# Editing a minibinder against a NIPSNAP domain protein

Our target is a NIPSNAP domain-containing protein from Planctomycetota. The site we are looking at combines helices, strands and a loop, with aromatic and charged side chains close together.

Here is the target: MNCMLSRRLWMTALLAASTSVPALLGLSLASAPATCLAAESGAAAEQEYYELRIYRNTDPAQQKVVGEYVQQALLPALGRQGIDRIGVFTPTGETKDASLYVLIPYRSLDQLGQQNAALAEDKAYQSAAADFFALPKETPAYERIESRLMKAFAGMPVIELPAESQKKAPRIFELRIYESHNADKARLKVEMFNKGEIDIMKAVKMAPVFYGETLISNDAPNLTYLLSASDAAAHKEHWDAFRTHPDWDVMKKLDRYKDTVTKIHSVMLEPTAYSQI

And here is the 92-residue starting binder: GRKRRLRRRIRRIQFISKEVRRKLLKFADEGEEEIVEIILDYLEAFGHGLDEKEMEKLMDKPGDNPDVQSILRELAENDPDLARFLRRYRRR

Structure prediction before any mutation:
């Protein structure tokens, strides 16, 4: 896992030591150990990339069809590609939104870019997905897919699984998207999260799952993040604590971060039974 | 003075409509400085958490003012936290 994240050149010193093997057949020994040692020096987590894929469905029947495909074909296939911690969610509360939200973490953009070629060669995937892809255009499985590609914030470079997710206990999530009126203001709001807002959210038990700075979407610039709670009452308590936290009271008044958000979106979500978050 | 500083703060907010800006400037000119300050504090901290305690001050007597109602309705279109707050307050 970490070998790709630690391919950065900051390991050169360790690798150089490995390559000074004595003249006795040292060449045959240098290739494997040096590569592994370089990979292990990547203790600091590299920032992941996130795809938030939203299957837009007109009704619960489409949601069920897409959900079965995701559970039976997509998630196992992505697992075979080394992709885990995939979240799958449905909107909850007073809503008729039948969308299915899929959060897919990638260690690199290369991993994302190779996905379709790997699926094309995955016979288990093709077999499991055959009925899904056989649906005719008059009765499609979903209306459209909306996606955004994001880079994890430096302050939280990898997905963190909440305790309730690890236990498979009842849990809810809130997906929030903040729009900015230009890229510089979006950058400043991301900075605000990194410089303290994330730590405060964690301190008041908001149990964030990820924060993502949008690289590609049709509504950029923006950022997206996902919070978790055991239930609606806990979710409210966490927000109340955040809004009154003394460190937040200071930070939210800093002139540097004024005028950085122009619109907020919020979707309350619950995980499917097979969600890995 | 205070009026001049409030008008400057109103003009700095880039993401509000011309109508909200006009109403805020009118409140400032009419000496309704507390209404303006509460709304400006909200706008300057937009995206940084809704201060429900401060917003409650607008819901009492100022909440009867049609321009305050109109401003809050428009702001709530872009802020689900404010929208939920306003719905809860109407139930009280």
């Amino acid at each position: 896992m970490n070998c790709m994240l630690s391919r950065r050149l900051w390991m050169t010193a360790l690798l150089a030591a490995s390559t000074s093997v004595p003249a006795l057949l040292g060449l045959s020994l240098a290739s494997a150990p040096a590569t592994c040692l370089a990979a292990e020096s990547g203790a600091a987590a590299e920032q992941e990339y996130y795809e938030l894929r939203i299957y837009r469905n007109t009704d619960p029947a489409q949601q069920k069809v897409v959900g079965e495909y995701v559970q039976q074909a997509l998630l196992p296939a992505l697992g075979r590609q080394g992709i885990d911690r995939i979240g799958v969610f449905t909107p909850t509360g007073e809503t008729k939104d039948a969308s299915l939200y899929v959060l897919i973490p990638y260690r690199s953009l290369d991993q994302l870019g190779q996905q379709n070629a790997a699926l094309a060669e995955d016979k288990a995937y093709q077999s499991a997905a055959a009925d899904f892809f056989a649906l005719p255009k008059e009765t499609p499985a979903y209306e459209r897919i909306e996606s955004r590609l994001m880079k994890a914030f430096a302050g939280m470079p990898v997905i963190e699984l909440p305790a309730e997710s690890q236990k498979k206990a009842p849990r809810i999530f809130e997906l929030r998207i903040y729009e900015s009126h230009n890229a510089d203001k979006a950058r400043l709001k991301v900075e605000m999260f990194n410089k303290g807002e994330i730590d405060i959210m964690k301190a008041v038990k908001m149990a964030p799952v990820f924060y993502g700075e949008t690289l590609i979407s049709n509504d950029a610039p923006n950022l997206t993040y996902l919070l978790s709670a055991s239930d609606a009452a806990a979710h409210k308590e966490h927000w109340d604590a955040f809004r009154t936290h003394p460190d937040w009271d200071v930070m939210k008044k800093l002139d540097r971060y004024k005028d950085t958000v122009t619109k907020i979106h919020s979707v309350m979500l619950e995980p499917t039974a097979y969600s890995q978050i | 003075g205070r009026k001049r500083r409030l008008r400057r703060r109103i003009r700095r907010i880039q993401f509000i409509s011309k109508e909200v800006r006009r109403k805020l400037l009118k409140f400032a000119d009419e000496g309704e400085e507390e209404i303006v300050e509460i709304i400006l504090d909200y706008l300057e901290a937009f995206g940084h958490g809704l201060d429900e305690k401060e917003m409650e001050k607008l819901m009492d007597k100022p909440g009867d003012n049609p321009d305050v109602q109109s401003i809050l309705r428009e702001l709530a279109e872009n802020d689900p936290d404010l929208a939920r707050f306003l719905r809860r307050y109407r139930r009280r």

Nothing here rests on a binding measurement; every structure and effect is a prediction. The target residues we meet are all numbered above 170, so lower numbers belong to the binder.

At the start, a binder loop carrying F46 and H48 lies between the target's V261–I264 stretch and its helical residues K189, M192 and W248. Nearby, binder D81 pairs with target R176 and R243. We compare each variant with the working design, the best one so far.

## 1. L50→I

We begin with L50→I in that binder loop, and predicted binding is essentially unchanged. Leucine makes a backbone hydrogen bond to target R243, whereas isoleucine only grazes that residue. The bond appears dispensable, and we keep leucine.

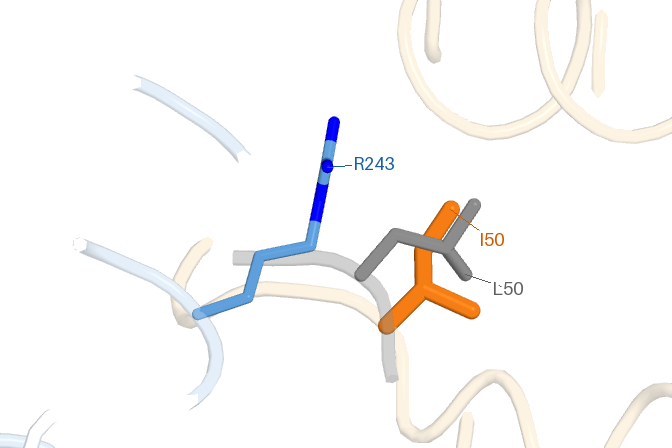
L50→I beside target R243, with the old side chain in gray, the new one in orange and target residues in blue. In every panel, a dashed line is a polar contact in that particular model; the text follows the consensus of the predictions, so the two can differ.

## 2. Q14→Y

With Q14→Y, the binder is far less likely to bind, by the model. The glutamine sits in another loop, just brushing target H181 and D259, and the tyrosine variant has no reliable placement. A bulky ring may not fit there, but such faint contacts hardly explain the loss. Glutamine stays.

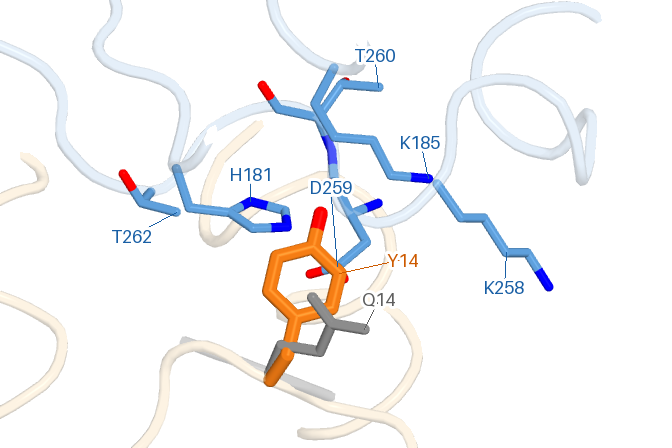
Q14→Y laid onto the earlier pose, near target H181, D259 and T262.

## 3. F15→K

Next door, F15→K ranks about the same. Phenylalanine rests against target D259 and T262, while lysine keeps the contact with T262. An aromatic ring seems unnecessary here, but lysine offers no gain and the working design stands.

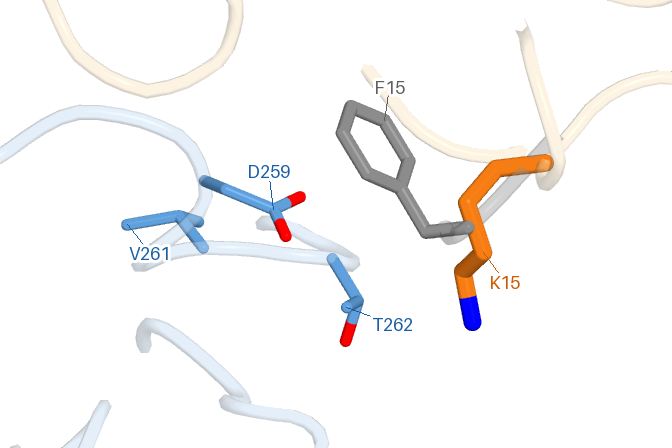
F15→K beside target D259, V261 and T262.

## 4. F46→L

F46→L improves predicted binding. Phenylalanine lies along target V261, T262, K263 and I264, and the smaller leucine keeps all but K263. Binder E44 gains a backbone hydrogen bond with D259, although binder E52 loses its salt bridge to R243. Perhaps less bulk lets the loop settle against the target's backbone. Leucine enters the working design.

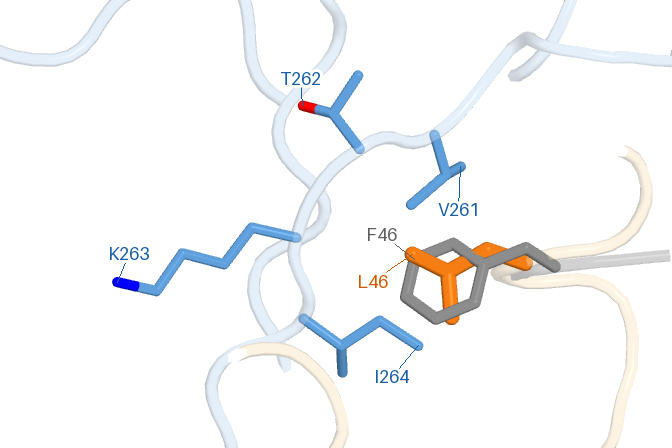
F46→L against target V261, T262, K263 and I264.

## 5. E44→V

E44→V is expected to make a weaker binder. The glutamate, in the helix just before the loop, forms a salt bridge with target K258. Valine still touches K258 and keeps the backbone bond to D259, but it cannot pair charges. That loss probably outweighs any relief from removing an acid near D259, and we retain glutamate.

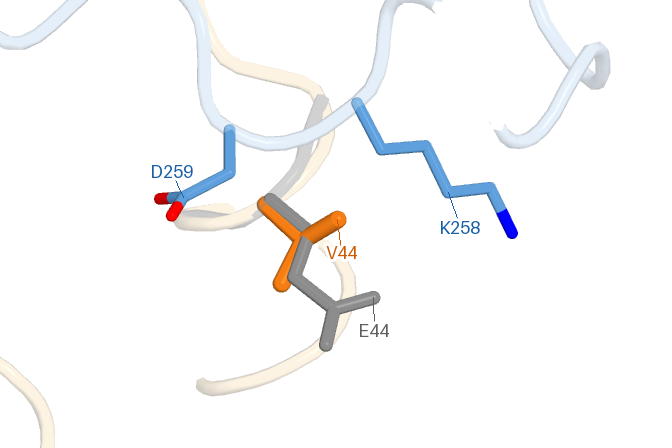
E44→V next to target K258 and D259.

## 6. L46→P and L50→P

Now two edits arrive together, L46→P and L50→P, and the variant ranks better. The binder shifts on the target. Where L46 lay against V261, T262 and I264, P46 nestles against M192, W248, K252 and Y257, with a backbone hydrogen bond to K189. Position 50 only skims R243, before and after.

Binder H48 moves too, giving up its packing on K189 and M192 for Y178 and F193, and gaining a hydrogen bond to Y178. Proline restricts the backbone, so the pair may hold the loop in a shape that suits this aromatic pocket. We cannot credit either edit alone, and both go forward.

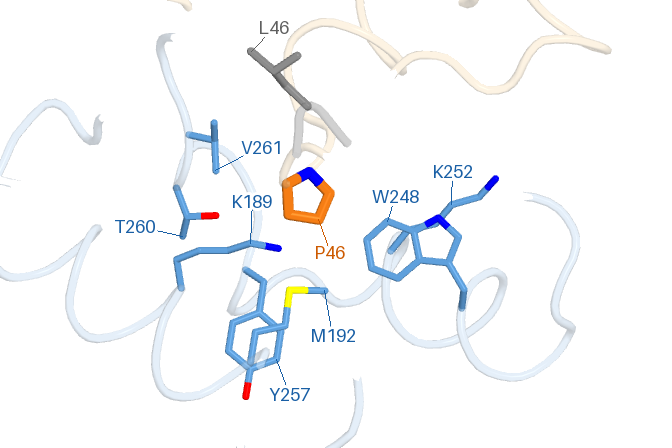
L46→P with the old binder laid onto the new pose, among target K189, M192, W248, K252 and Y257.

## 7. P50→Q

P50→Q sharply reduces predicted binding. Glutamine actually touches more of the target than proline does, leaning on R243 and W248. Meanwhile, binder H48 loses its hydrogen bond to K189 and its packing on F193 and E197. The likely lesson is that extra contact at position 50 is a poor trade if it unsettles the histidine. Proline remains.

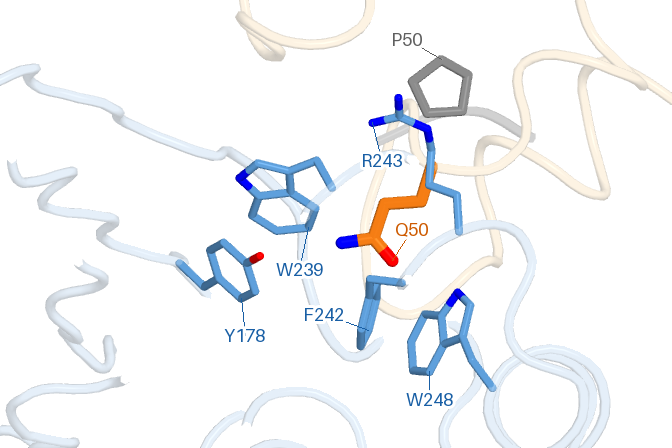
P50→Q near target R243 and W248.

## 8. G47→E

After G47→E, the design ranks far worse. Glycine makes only glancing contact with target Y178, W248, V261 and I264. Glutamate looks attractive, with a salt bridge to K189 and backbone hydrogen bonds to R176 and Y178. But binder E44 loses its hold on K258 and D259. Accommodating a side chain here probably rearranges the loop, so we stay with glycine.

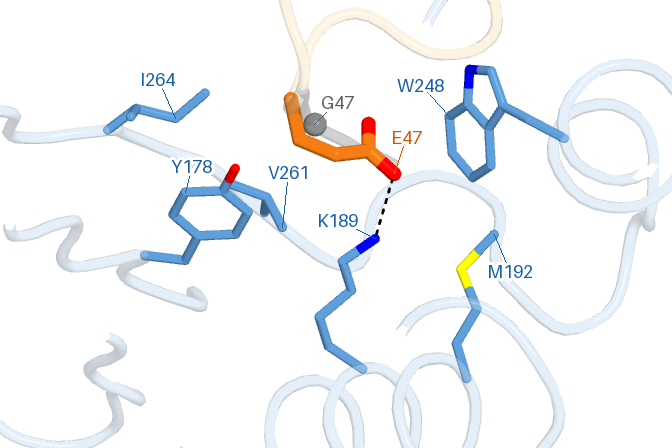
G47→E among target Y178, K189, W248, V261 and I264.

## 9. H48→Y and D81→G

Combining H48→Y with D81→G leaves a design much less likely to bind, by the model. The histidine hydrogen-bonds to target Y178, K189, E197 and Y225, amid the rings of F193, W239, F242 and W248. The aspartate, in a binder helix, bridges to R176 and R243.

The variant has no dependable pose. Tyrosine is larger and lacks histidine's ring nitrogens, while glycine removes the charge. Either could be responsible, and we take neither.

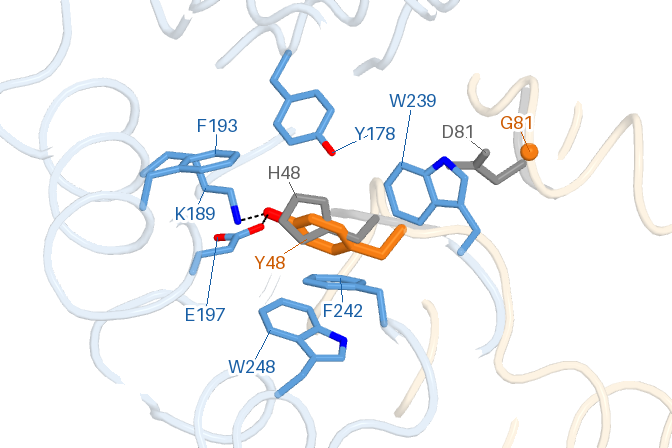
H48→Y and D81→G, with target Y178, K189, F193, E197, W239, F242 and W248.

## 10. D81→Y

On its own, D81→Y greatly reduces predicted binding. A neutral ring replaces the acid that pairs with target R176 and R243, and no convincing complex emerges. This suggests that the arginines need a negative partner, even with target E174 close by. We keep aspartate.

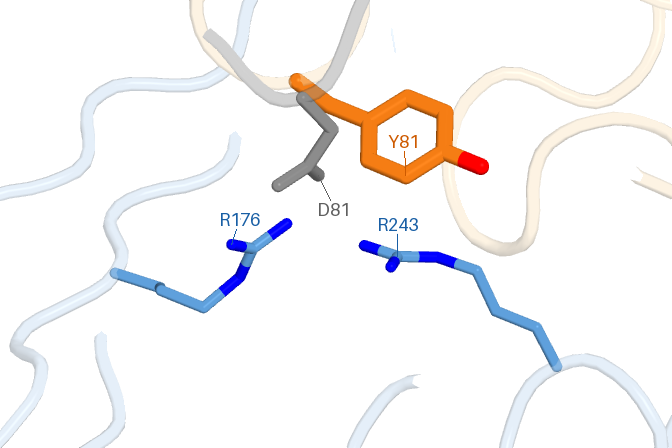
D81→Y laid onto the earlier pose, facing target R176 and R243.

## 11. D51→A

For D51→A, we expect a much weaker binder. This loop aspartate forms a salt bridge with target K252, and with alanine the binder's position becomes uncertain. The charge pair may fasten this end of the loop, so D51 stays.

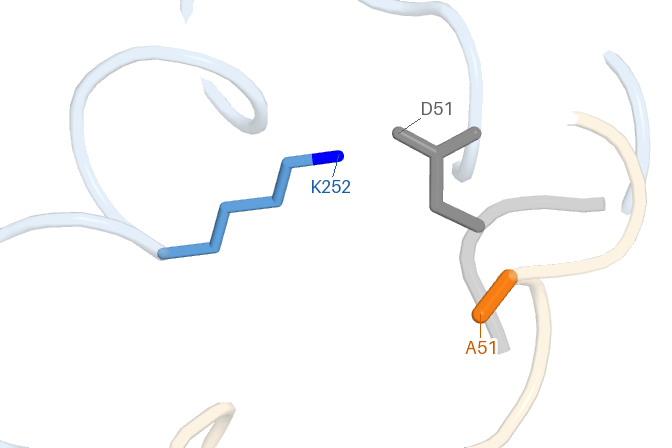
D51→A laid onto the earlier pose, beside target K252.

## 12. P80→S and D81→W

The pair P80→S and D81→W ranks far worse. Proline packs against target I264 and S266, whereas serine hydrogen-bonds to their backbone. Tryptophan makes only light contact with the arginines that aspartate paired with, and binder E44 lets go of K258 and D259. Losing the acid fits what we saw with tyrosine, though we cannot separate serine's part. Both edits are dropped.

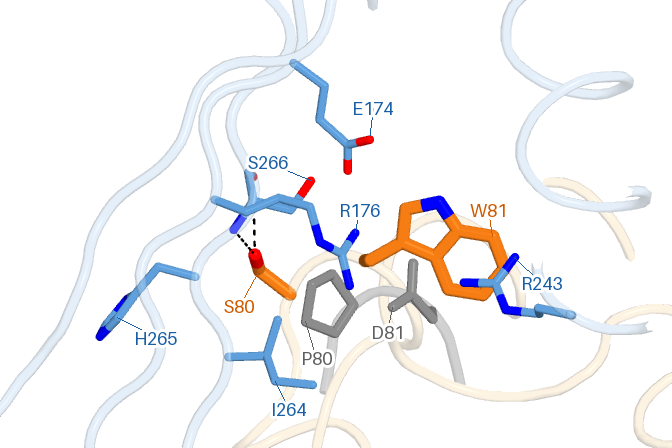
P80→S and D81→W near target R176, R243, I264 and S266.

## 13. P62→H

With P62→H, the binder is more likely to bind, by the model. This position lies in a binder helix, and neither residue has a steady contact with the target. At the interface, H48 loses its packing on E197, which does not explain the gain. Removing proline may favor the helix, but that is conjecture. Histidine joins the working design.

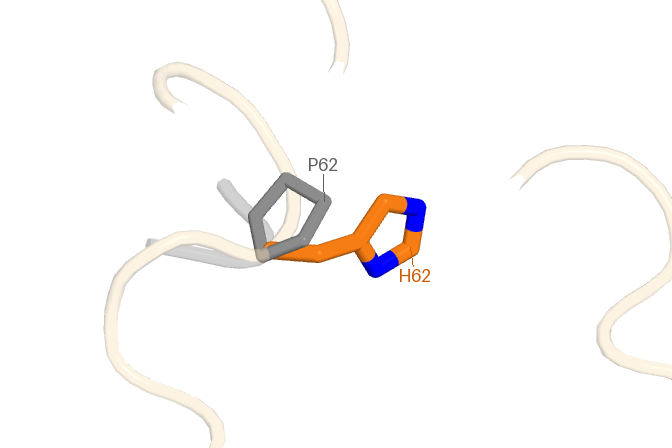
P62→H, with no target residue close enough to draw.

## 14. D81→R

Predicted binding falls steeply with D81→R. Aspartate's salt bridges to target R176 and R243 give way to a variant with no trustworthy pose. Arginine would bring positive charge up to two positive partners. More generally, every variant lacking this aspartate fares badly, which points to the missing acid as the shared problem. D81 is retained.

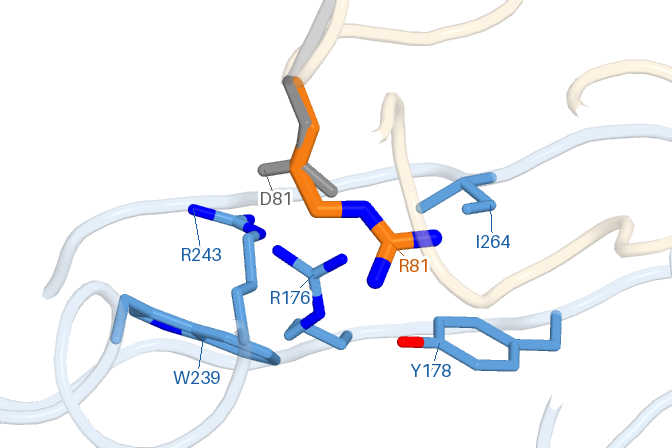
D81→R laid onto the earlier pose, near target R176, W239 and R243.

## What this target wants

The best design comes from variant 13 and carries F46→P, L50→P and P62→H. It ranks far better than the start, with a confidently predicted interface.

Its sequence is: GRKRRLRRRIRRIQFISKEVRRKLLKFADEGEEEIVEIILDYLEAPGHGPDEKEMEKLMDKHGDNPDVQSILRELAENDPDLARFLRRYRRR

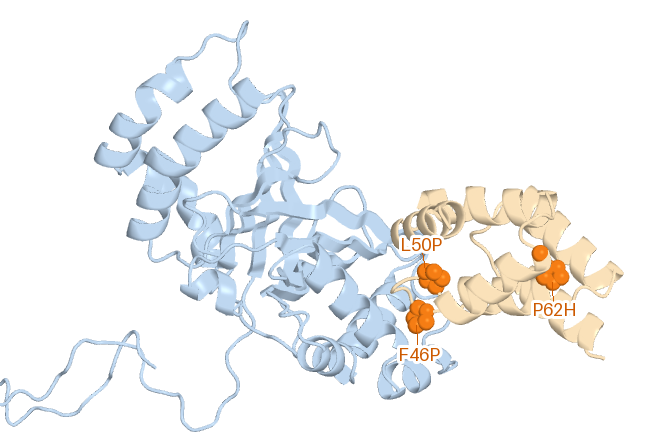
The final complex, with the target in pale blue, the binder in pale orange and side chains that differ from the start as orange spheres.

The predictions favor a compact binder loop, with prolines at 46 and 50 and glycine at 47. This loop presents H48 to the target's aromatic pocket, where it hydrogen-bonds to Y178, K189 and E197. Histidine suits that mixed environment, although it is never edited alone.

Around the loop, the predictions favor acids facing the target's positive charges: E44 for K258, D51 for K252, and D81 for R176 and R243. Binder N78 and P80 lie along the target strand at K263, I264 and S266, and R84 pairs with E174, though none of these is tested individually. Position 15 tolerates phenylalanine or lysine, and away from the interface, histidine is preferred to proline at 62.

Finally, the predictions argue against removing those acids, or placing tyrosine at 14, glutamate at 47 or glutamine at 50. Here, new contacts tend not to pay when they cost the ones already holding the loop.